# A minibinder for a DUF6678 family protein

Our target was a DUF6678 family protein from Sphingomonadaceae.

Target sequence: MVDLNNELEKARRAVRRDYAGSLMSSTKWRETLTILGAMEPTIRRVAVKFVDANAPQQMQLPWLSTPHDFADSLEVGPFPLLSIEWMEIPSLVRFPRPNNVPAEDYIQDVTAIRAALERLGKKLPLENTPTGLKIMGHIAAYNQPTDN

Starting binder: MSEEKKEKIAELKKEVEKKKKKYFEIFGSKNVVERFDKIYKEADEDLEEALKDFIYLDETLEERAEKLKQ

The two are predicted to dock like this:
Amino acid sequence: MVDLNNELEKARRAVRRDYAGSLMSSTKWRETLTILGAMEPTIRRVAVKFVDANAPQQMQLPWLSTPHDFADSLEVGPFPLLSIEWMEIPSLVRFPRPNNVPAEDYIQDVTAIRAALERLGKKLPLENTPTGLKIMGHIAAYNQPTDN
Amino acid sequence: MSEEKKEKIAELKKEVEKKKKKYFEIFGSKNVVERFDKIYKEADEDLEEALKDFIYLDETLEERAEKLKQ
């Protein structure tokens, strides 16, 4: 069964259809995930917006897998690297606990993470946001009017 | 199908159920459970491929579990 090849082809079609260009190659994503996976303290949560999704997916940090163009994850399983519209590493992660115990706050040092990524010596499409550090995979083709 | 192959399939299925319970307790992920369930079914269809998938998943999840202990 080759469901992964079908997922890659679906992602390619979505990118061609909906985005003006790619900012990250598979090589850049692989180098990025390698650095993130080696960070100390451990990066415990990210948000990943997939090209076909309406909302970002909260997940533990994905890891590199086979085939070469894929990452794997606990929450959604394997996915093509091409399908990452963006990934955000939040500076604050809140882990709820049962029985009215207050949530656990976990700080992810996005300044240190950005510095580690910049040591690759490549221009990565990094964006500081009010909530963390965002890595952009693709550029949207059009701006849609938003009067809300 | 040989009796030896039938025994290997049964042994793999037993290990799949054991690890499925282990990793669900650690991670709580429905995706992880589904992957082990797919391997369970695959054992009847292609034992060699099911073994490869089991080894990958078990080693990967053990590594992830070790990182959580930090």
């Amino acid at each position: 069964m080759v469901d992964l090849n079908n997922e890659l082809e679906k992602a390619r079609r979505a990118v061609r259809r909906d985005y003006a260009g790619s900012l990250m190659s598979s090589t850049k994503w692989r180098e990025t995930l390698t650095i993130l996976g080696a960070m100390e303290p451990t990066i415990r949560r990210v948000a990943v917006k997939f090209v076909d999704a309406n909302a970002p997916q909260q997940m533990q940090l994905p890891w590199l897998s086979t085939p070469h163009d894929f990452a794997d994850s606990l929450e959604v399983g394997p996915f093509p690297l091409l399908s990452i519209e963006w990934m955000e590493i939040p500076s604050l992660v809140r882990f709820p606990r049962p029985n009215n115990v207050p949530a656990e706050d976990y700080i992810q040092d996005v300044t240190a993470i950005r510095a580690a990524l910049e040591r690759l010596g490549k221009k990565l499409p990094l964006e500081n946001t009010p909530t963390g550090l965002k890595i952009m995979g693709h550029i949207a083709a059009y701006n849609q009017p938003t009067d809300n | 199908m040989s009796e030896e192959k039938k025994e290997k399939i049964a042994e793999l299925k037993k290990e799949v159920e054991k690890k499925k319970k282990k990793y669900f307790e650690i991670f709580g992920s429905k995706n992880v459970v589904e992957r082990f369930d797919k391997i369970y079914k695959e054992a009847d269809e292609d034992l060699e491929e099911a073994l490869k998938d089991f080894i990958y998943l078990d080693e990967t999840l053990e590594e992830r579990a070790e990182k959580l202990k930090q």

Every structure here was predicted, and every verdict on binding was computed from those structures rather than measured.

## Around the target's Asp72, Trp63 and Leu74

We began with Arg35Lys, which left the binder a weaker one in the prediction. Arg35, on the binder's second helix, had formed a salt bridge with the target's Asp72, and with lysine the binder could not be placed reliably. The charge was the same, so arginine's reach or its broad guanidinium group may have mattered.

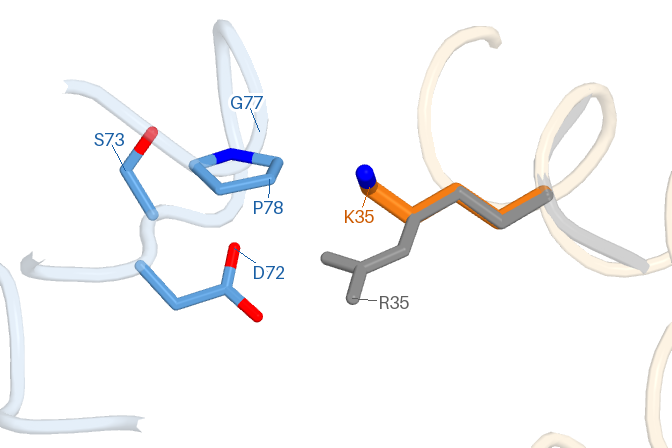
Arg35Lys laid onto the earlier pose near the target's Asp72, Ser73, Gly77 and Pro78, with the old side chain gray, the new one orange and target residues blue. Dashes in these pictures mark polar contacts in a single prediction; the text follows the consensus of the predictions, so the two can differ.

In terms of predicted binding, Thr60Ala was a large improvement over the running best. This position on the third helix rested against the target's Trp63 both before and after. Perhaps a small, nonpolar methyl group sat more comfortably against the indole ring than a branched side chain carrying a hydroxyl. We carried Ala60 forward.

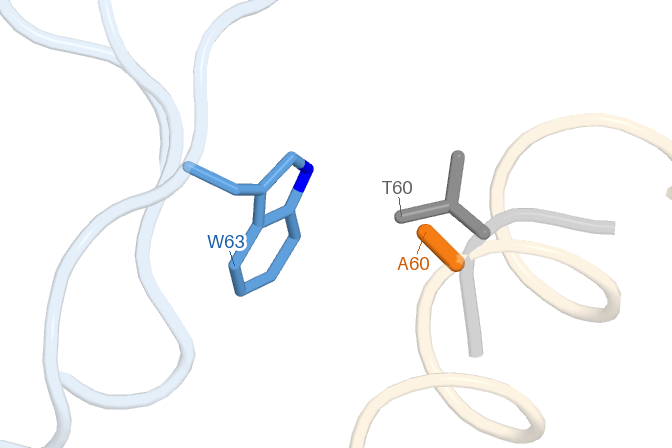
Thr60Ala beside the target's Trp63.

Next we modeled Ser29Val, and it appeared to impair binding severely. Ser29, in the loop between the binder's first two helices, had made a hydrogen bond to the backbone of the target's Leu74. Valine's side chain cannot make that bond, and in this sequence no dependable pose emerged to show what it did instead.

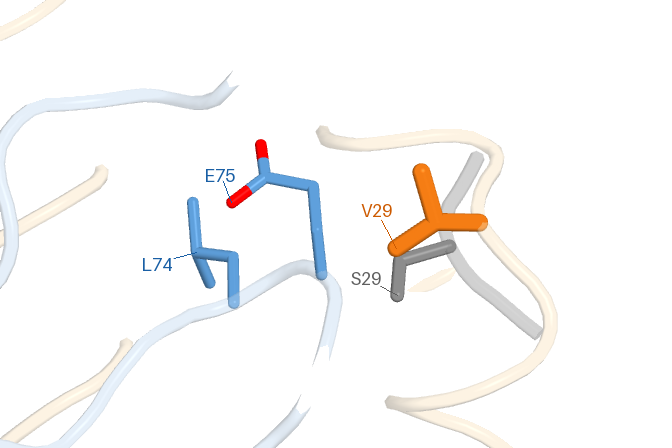
Ser29Val laid onto the earlier pose, with the target's Leu74 and Glu75.

## Along the binder's helices

Judged against the running best, Leu61Gln conferred greatly diminished predicted binding. The binder's Leu61, on the third helix, had only grazed the target's Leu74. Glutamine hydrogen-bonded to that residue's backbone and lay against the target's Glu75, but the binder now sat in a different pose. Notice that a new hydrogen bond need not be a gain when the whole arrangement changes with it.

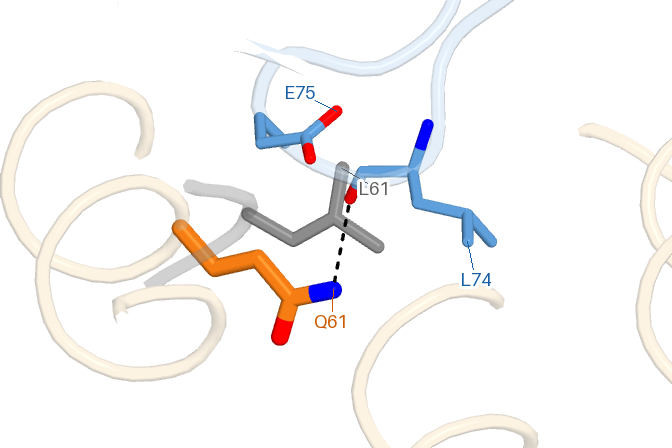
Leu61Gln near the target's Leu74 and Glu75, with the old binder laid onto the new pose.

Leu68Trp left us with a much weaker binder, as modeled. Leu68, near the end of the third helix, had lightly brushed the target's Arg44 and Gln60. Tryptophan settled against Gln60, but the pose shifted, and the binder's Asn31 lost touch with the target's Glu75 and Val76. The bulky ring may have bought its contact at the expense of others.

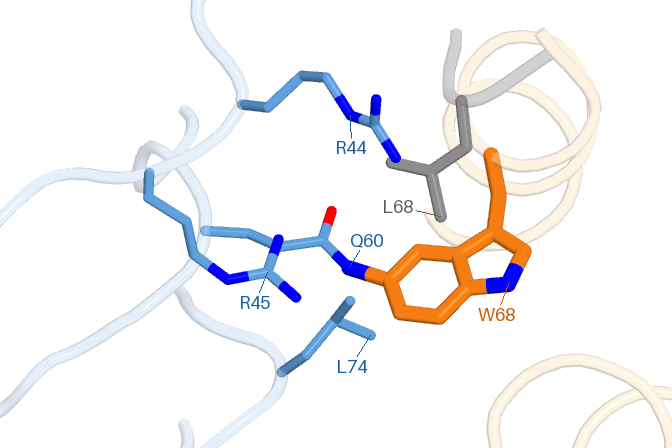
Leu68Trp with the target's Arg44, Arg45, Gln60 and Leu74.

Arg35Lys, now alongside Ala60, was a long step backward from the running best in predicted binding. Once again, arginine's salt bridge to the target's Asp72 gave way to a model with no trustworthy placement. Whatever alanine had gained apparently could not make up for this exchange.

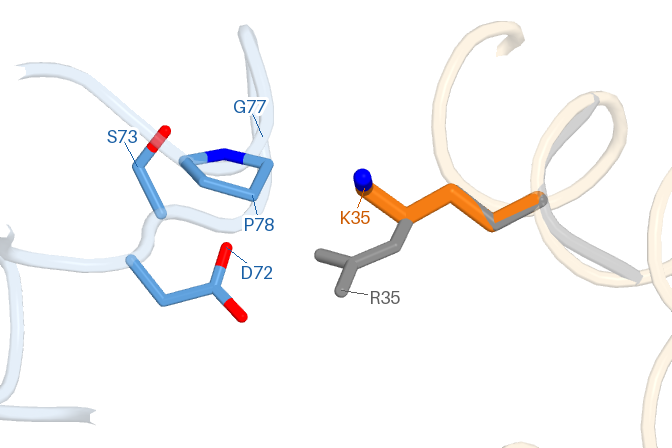
Arg35Lys laid onto the earlier pose, with the target's Asp72, Ser73, Gly77 and Pro78.

We then modeled Phe27Gln, which appeared to damage binding badly. Phe27, on the first helix, had pressed against the target's Leu74, a natural pairing of two hydrophobic side chains. With glutamine the binder's position became uncertain, which suggested that a polar amide was a poor substitute for the ring.

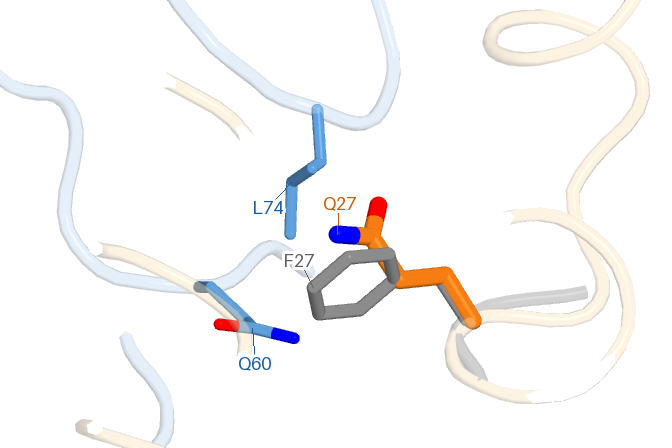
Phe27Gln laid onto the earlier pose, with the target's Gln60 and Leu74.

Set against the running best, Ala65Leu sharply reduced computed binding. Ala65, on the third helix, had no lasting contact with the target, yet the leucine mutant yielded no reliable complex. The contacts did not explain this, though a larger side chain might have disturbed the binder's own packing.

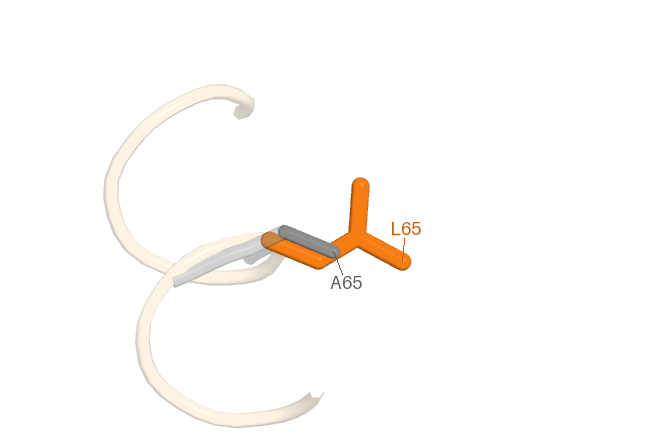
Ala65Leu laid onto the earlier pose, with no target residue close enough to draw.

## The Trp63 patch and the interface margins

Lys18Glu/Glu42Phe/Arg64Gln left the binder a stronger one in the prediction. Positions 18 and 42, on the first and second helices, made no persistent contact with the target before or after. On the third helix, Arg64 had lain against the target's Trp63 and hydrogen-bonded to the backbone of the target's Leu61; glutamine kept only the tryptophan contact.

That backbone bond was evidently dispensable here, but the contacts offered no reason for the gain. Because the mutations came together, we could not credit any one of them. All three went forward.

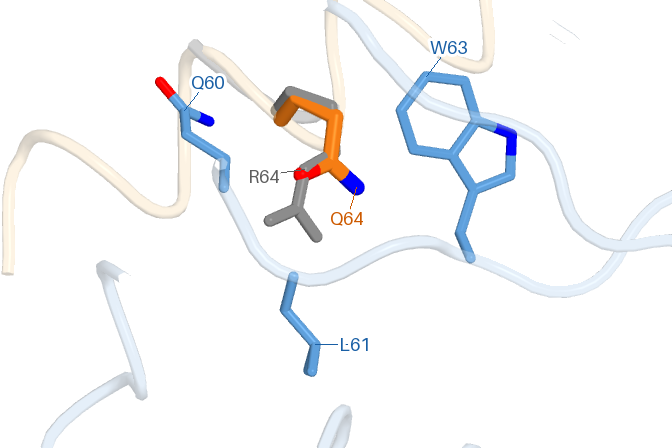
Arg64Gln with the target's Gln60, Leu61 and Trp63.

For predicted binding, Lys38Glu was a major setback from the running best. Lys38, on the second helix, had held no regular contact with the target, but reversing its charge left the pose unresolved. Longer-range electrostatics or the binder's own stability might have been involved; the contacts could not tell us.

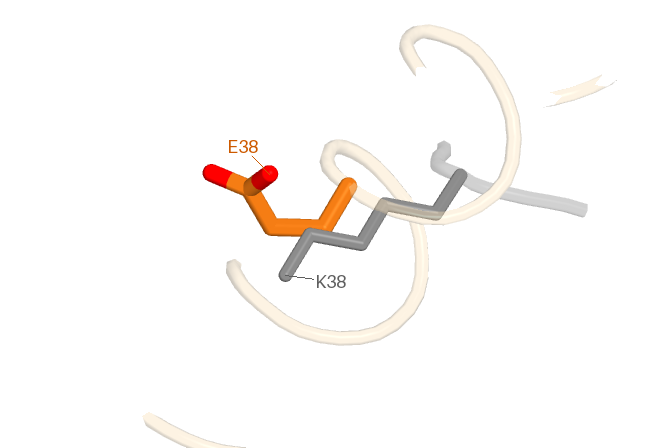
Lys38Glu laid onto the earlier pose, with no target residue near enough to be shown.

When Phe27Glu was modeled, it appeared to weaken binding greatly. Where phenylalanine had leaned on the target's Leu74, glutamate hardly reached it. The pose shifted, the binder's Asn31 lost its contact with the target's Glu75, and the binder's Lys67 lost its hydrogen bond to the backbone of the target's Gly37. Together with the glutamine mutant, this suggested that the ring helped seat the whole binder.

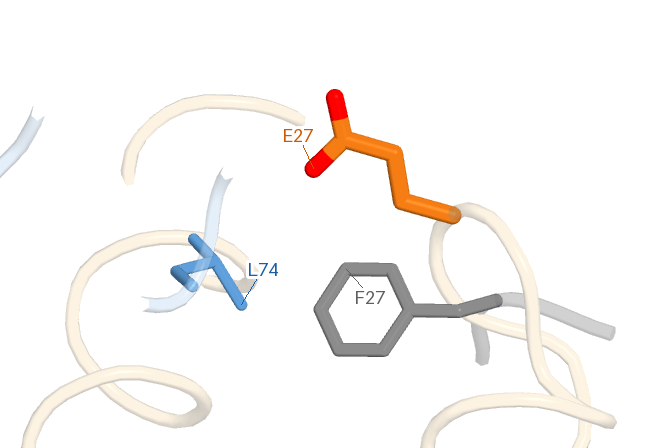
Phe27Glu beside the target's Leu74, with the old binder laid onto the new pose.

Judged against the running best, Gln70His conferred essentially no change in predicted binding. Gln70, the binder's last residue, had hydrogen-bonded to the target's Thr42, whereas histidine only skimmed it. A bond at a chain end, probably mobile and exposed to water, may be worth little. We kept glutamine.

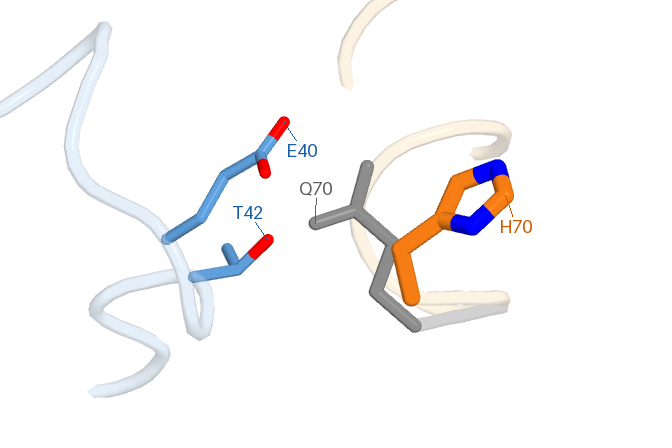
Gln70His with the target's Glu40 and Thr42.

## The target's loop from Asp72 to Pro78

Ser29Val, this time in the binder carrying Lys18Glu/Glu42Phe/Arg64Gln, left a stronger binder by prediction. Serine's hydrogen bond to the backbone of the target's Leu74 was replaced by valine nestling against Leu74 and Glu75, and we carried Val29 forward.

Recall that this same mutation had fared very poorly before. The intervening mutations may have steadied the complex enough for nonpolar packing to outweigh the lost bond. Either way, valine's value depended on the rest of the sequence.

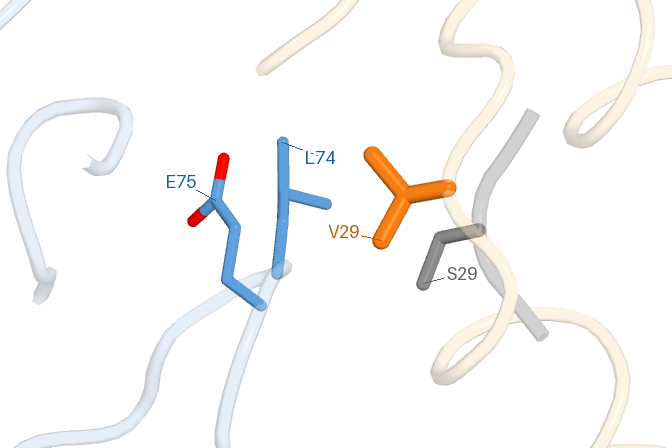
Ser29Val with the target's Leu74 and Glu75.

In computed binding, Arg35Lys on this new background fell far behind the running best. This time we had a pose to inspect. Lysine kept the salt bridge to the target's Asp72, lay against Asp72 and Leu74, and hydrogen-bonded to the backbones of Ser73, Val76 and Gly77. Elsewhere, the binder's Tyr56 gained a contact with the target's Thr66, and the binder's Leu61 with the target's Trp63.

However, Val29 came away from the target's Leu74, and Tyr56 lost its hydrogen bonds to the target's Trp63 and Asp72. Across all the backgrounds tried, a reasonable inference was that arginine engaged Asp72 in a geometry that suited the rest of the interface better.

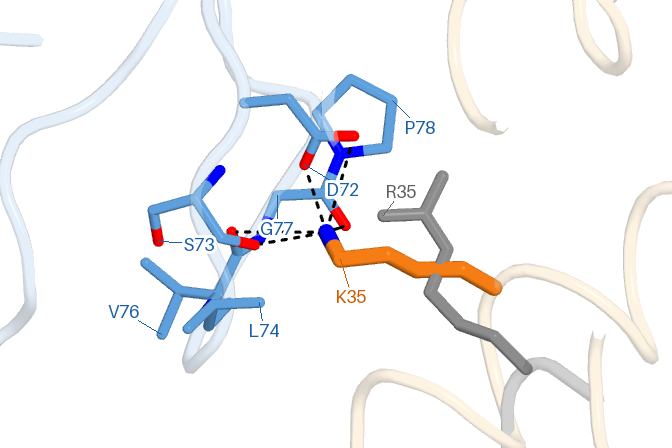
Arg35Lys with the target's Asp72, Ser73, Leu74, Val76, Gly77 and Pro78.

## The third helix, from Trp63 to Gly37

We modeled Phe27Ile/Tyr56Asn/Leu68Phe, and the combination appeared to impair binding heavily. Ile27 did not maintain phenylalanine's contact with the target's Leu74. Asn56 touched the target's Trp63 but lacked tyrosine's hydrogen bonds to Trp63 and Asp72. Phe68 gave up the contact that leucine had by then made with the target's Arg44.

The pose shifted, letting the binder's Asp53 hydrogen-bond to the target's Thr66 and its Leu57 meet Trp63. Meanwhile, its Val29 and Asn31 parted from the target's Glu75, and its Gln64 from Trp63. With so much changed together, no single mutation could take the blame.

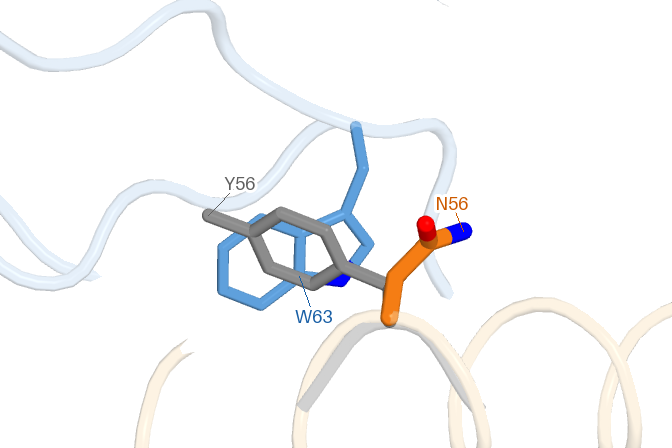
Tyr56Asn beside the target's Trp63, with the old binder laid onto the new pose.

Compared with the running best, Tyr56Arg conferred diminished predicted binding. Arginine lay against the target's Trp63 in a different pose, without tyrosine's hydrogen bonds to Trp63 and Asp72. You might have expected it to pair with the aspartate, but no such bridge appeared. Tyrosine's rigid ring may have held its hydroxyl where neither arginine nor asparagine could substitute.

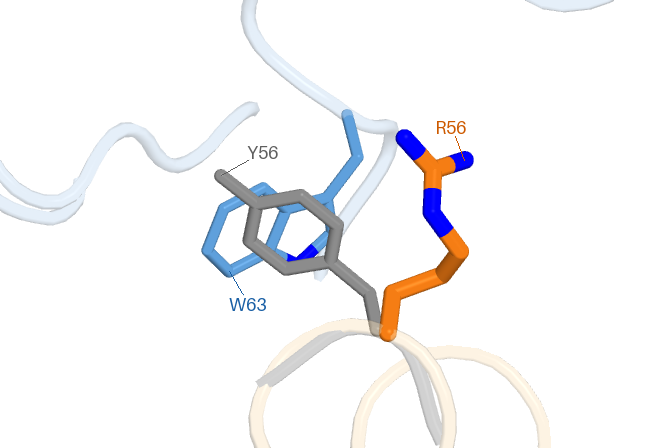
Tyr56Arg beside the target's Trp63, with the old binder laid onto the new pose.

Lys67Glu left the binder far weaker in the prediction. Lys67 had hydrogen-bonded to the backbone of the target's Gly37 and, through its own backbone, to the target's Thr42. With glutamate, no convincing pose was found. Lysine's ammonium group can donate a hydrogen bond to a backbone carbonyl and a carboxylate cannot, which may account for the loss.

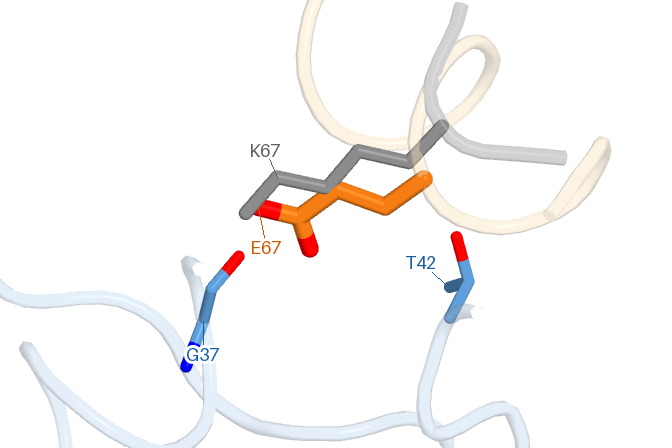
Lys67Glu laid onto the earlier pose, with the target's Gly37 and Thr42.

## The interface as a whole

The best design overall carried Lys18Glu/Ser29Val/Glu42Phe/Thr60Ala/Arg64Gln. It was predicted to bind far better than the starting binder, and its interface was modeled with confidence.

Final binder: MSEEKKEKIAELKKEVEEKKKKYFEIFGVKNVVERFDKIYKFADEDLEEALKDFIYLDEALEEQAEKLKQ

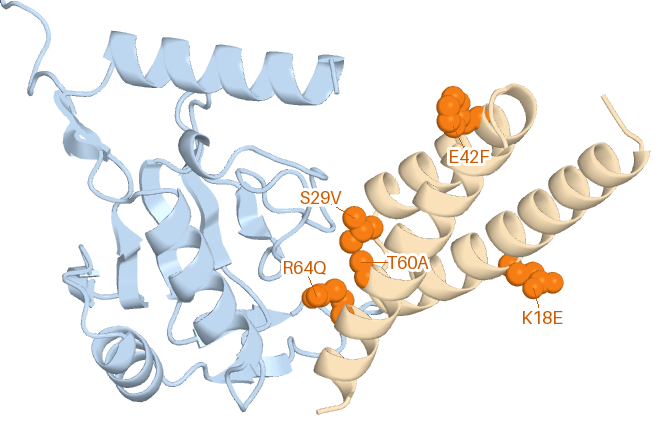
The whole final complex, with the target pale blue, the binder pale orange and the side chains that differ from the start as orange spheres.

So what did this target want? Along its loop from Asp72 to Glu75, the predictions favored a binder with an aromatic ring at 27 against Leu74 and arginine at 35 paired with Asp72. Asn31 hydrogen-bonded to the Leu74 backbone and touched Glu75, though it was never varied. Valine at 29 was favored only once Lys18Glu/Glu42Phe/Arg64Gln was present.

Around the target's Trp63, they favored tyrosine at 56, which also reached Asp72, and a small alanine at 60, with glutamine accepted at 64. Farther along, they favored lysine at 67 for the target's Gly37 backbone and a modestly sized leucine at 68 against its Arg44. Position 70 tolerated histidine.

The predictions argued against polar side chains at 27, lysine at 35, arginine at 56, glutamine at 61, extra bulk at 65 or 68, and a negative charge at 38 or 67. Above all, they favored keeping these contacts together in one pose over adding a local contact that displaced the others.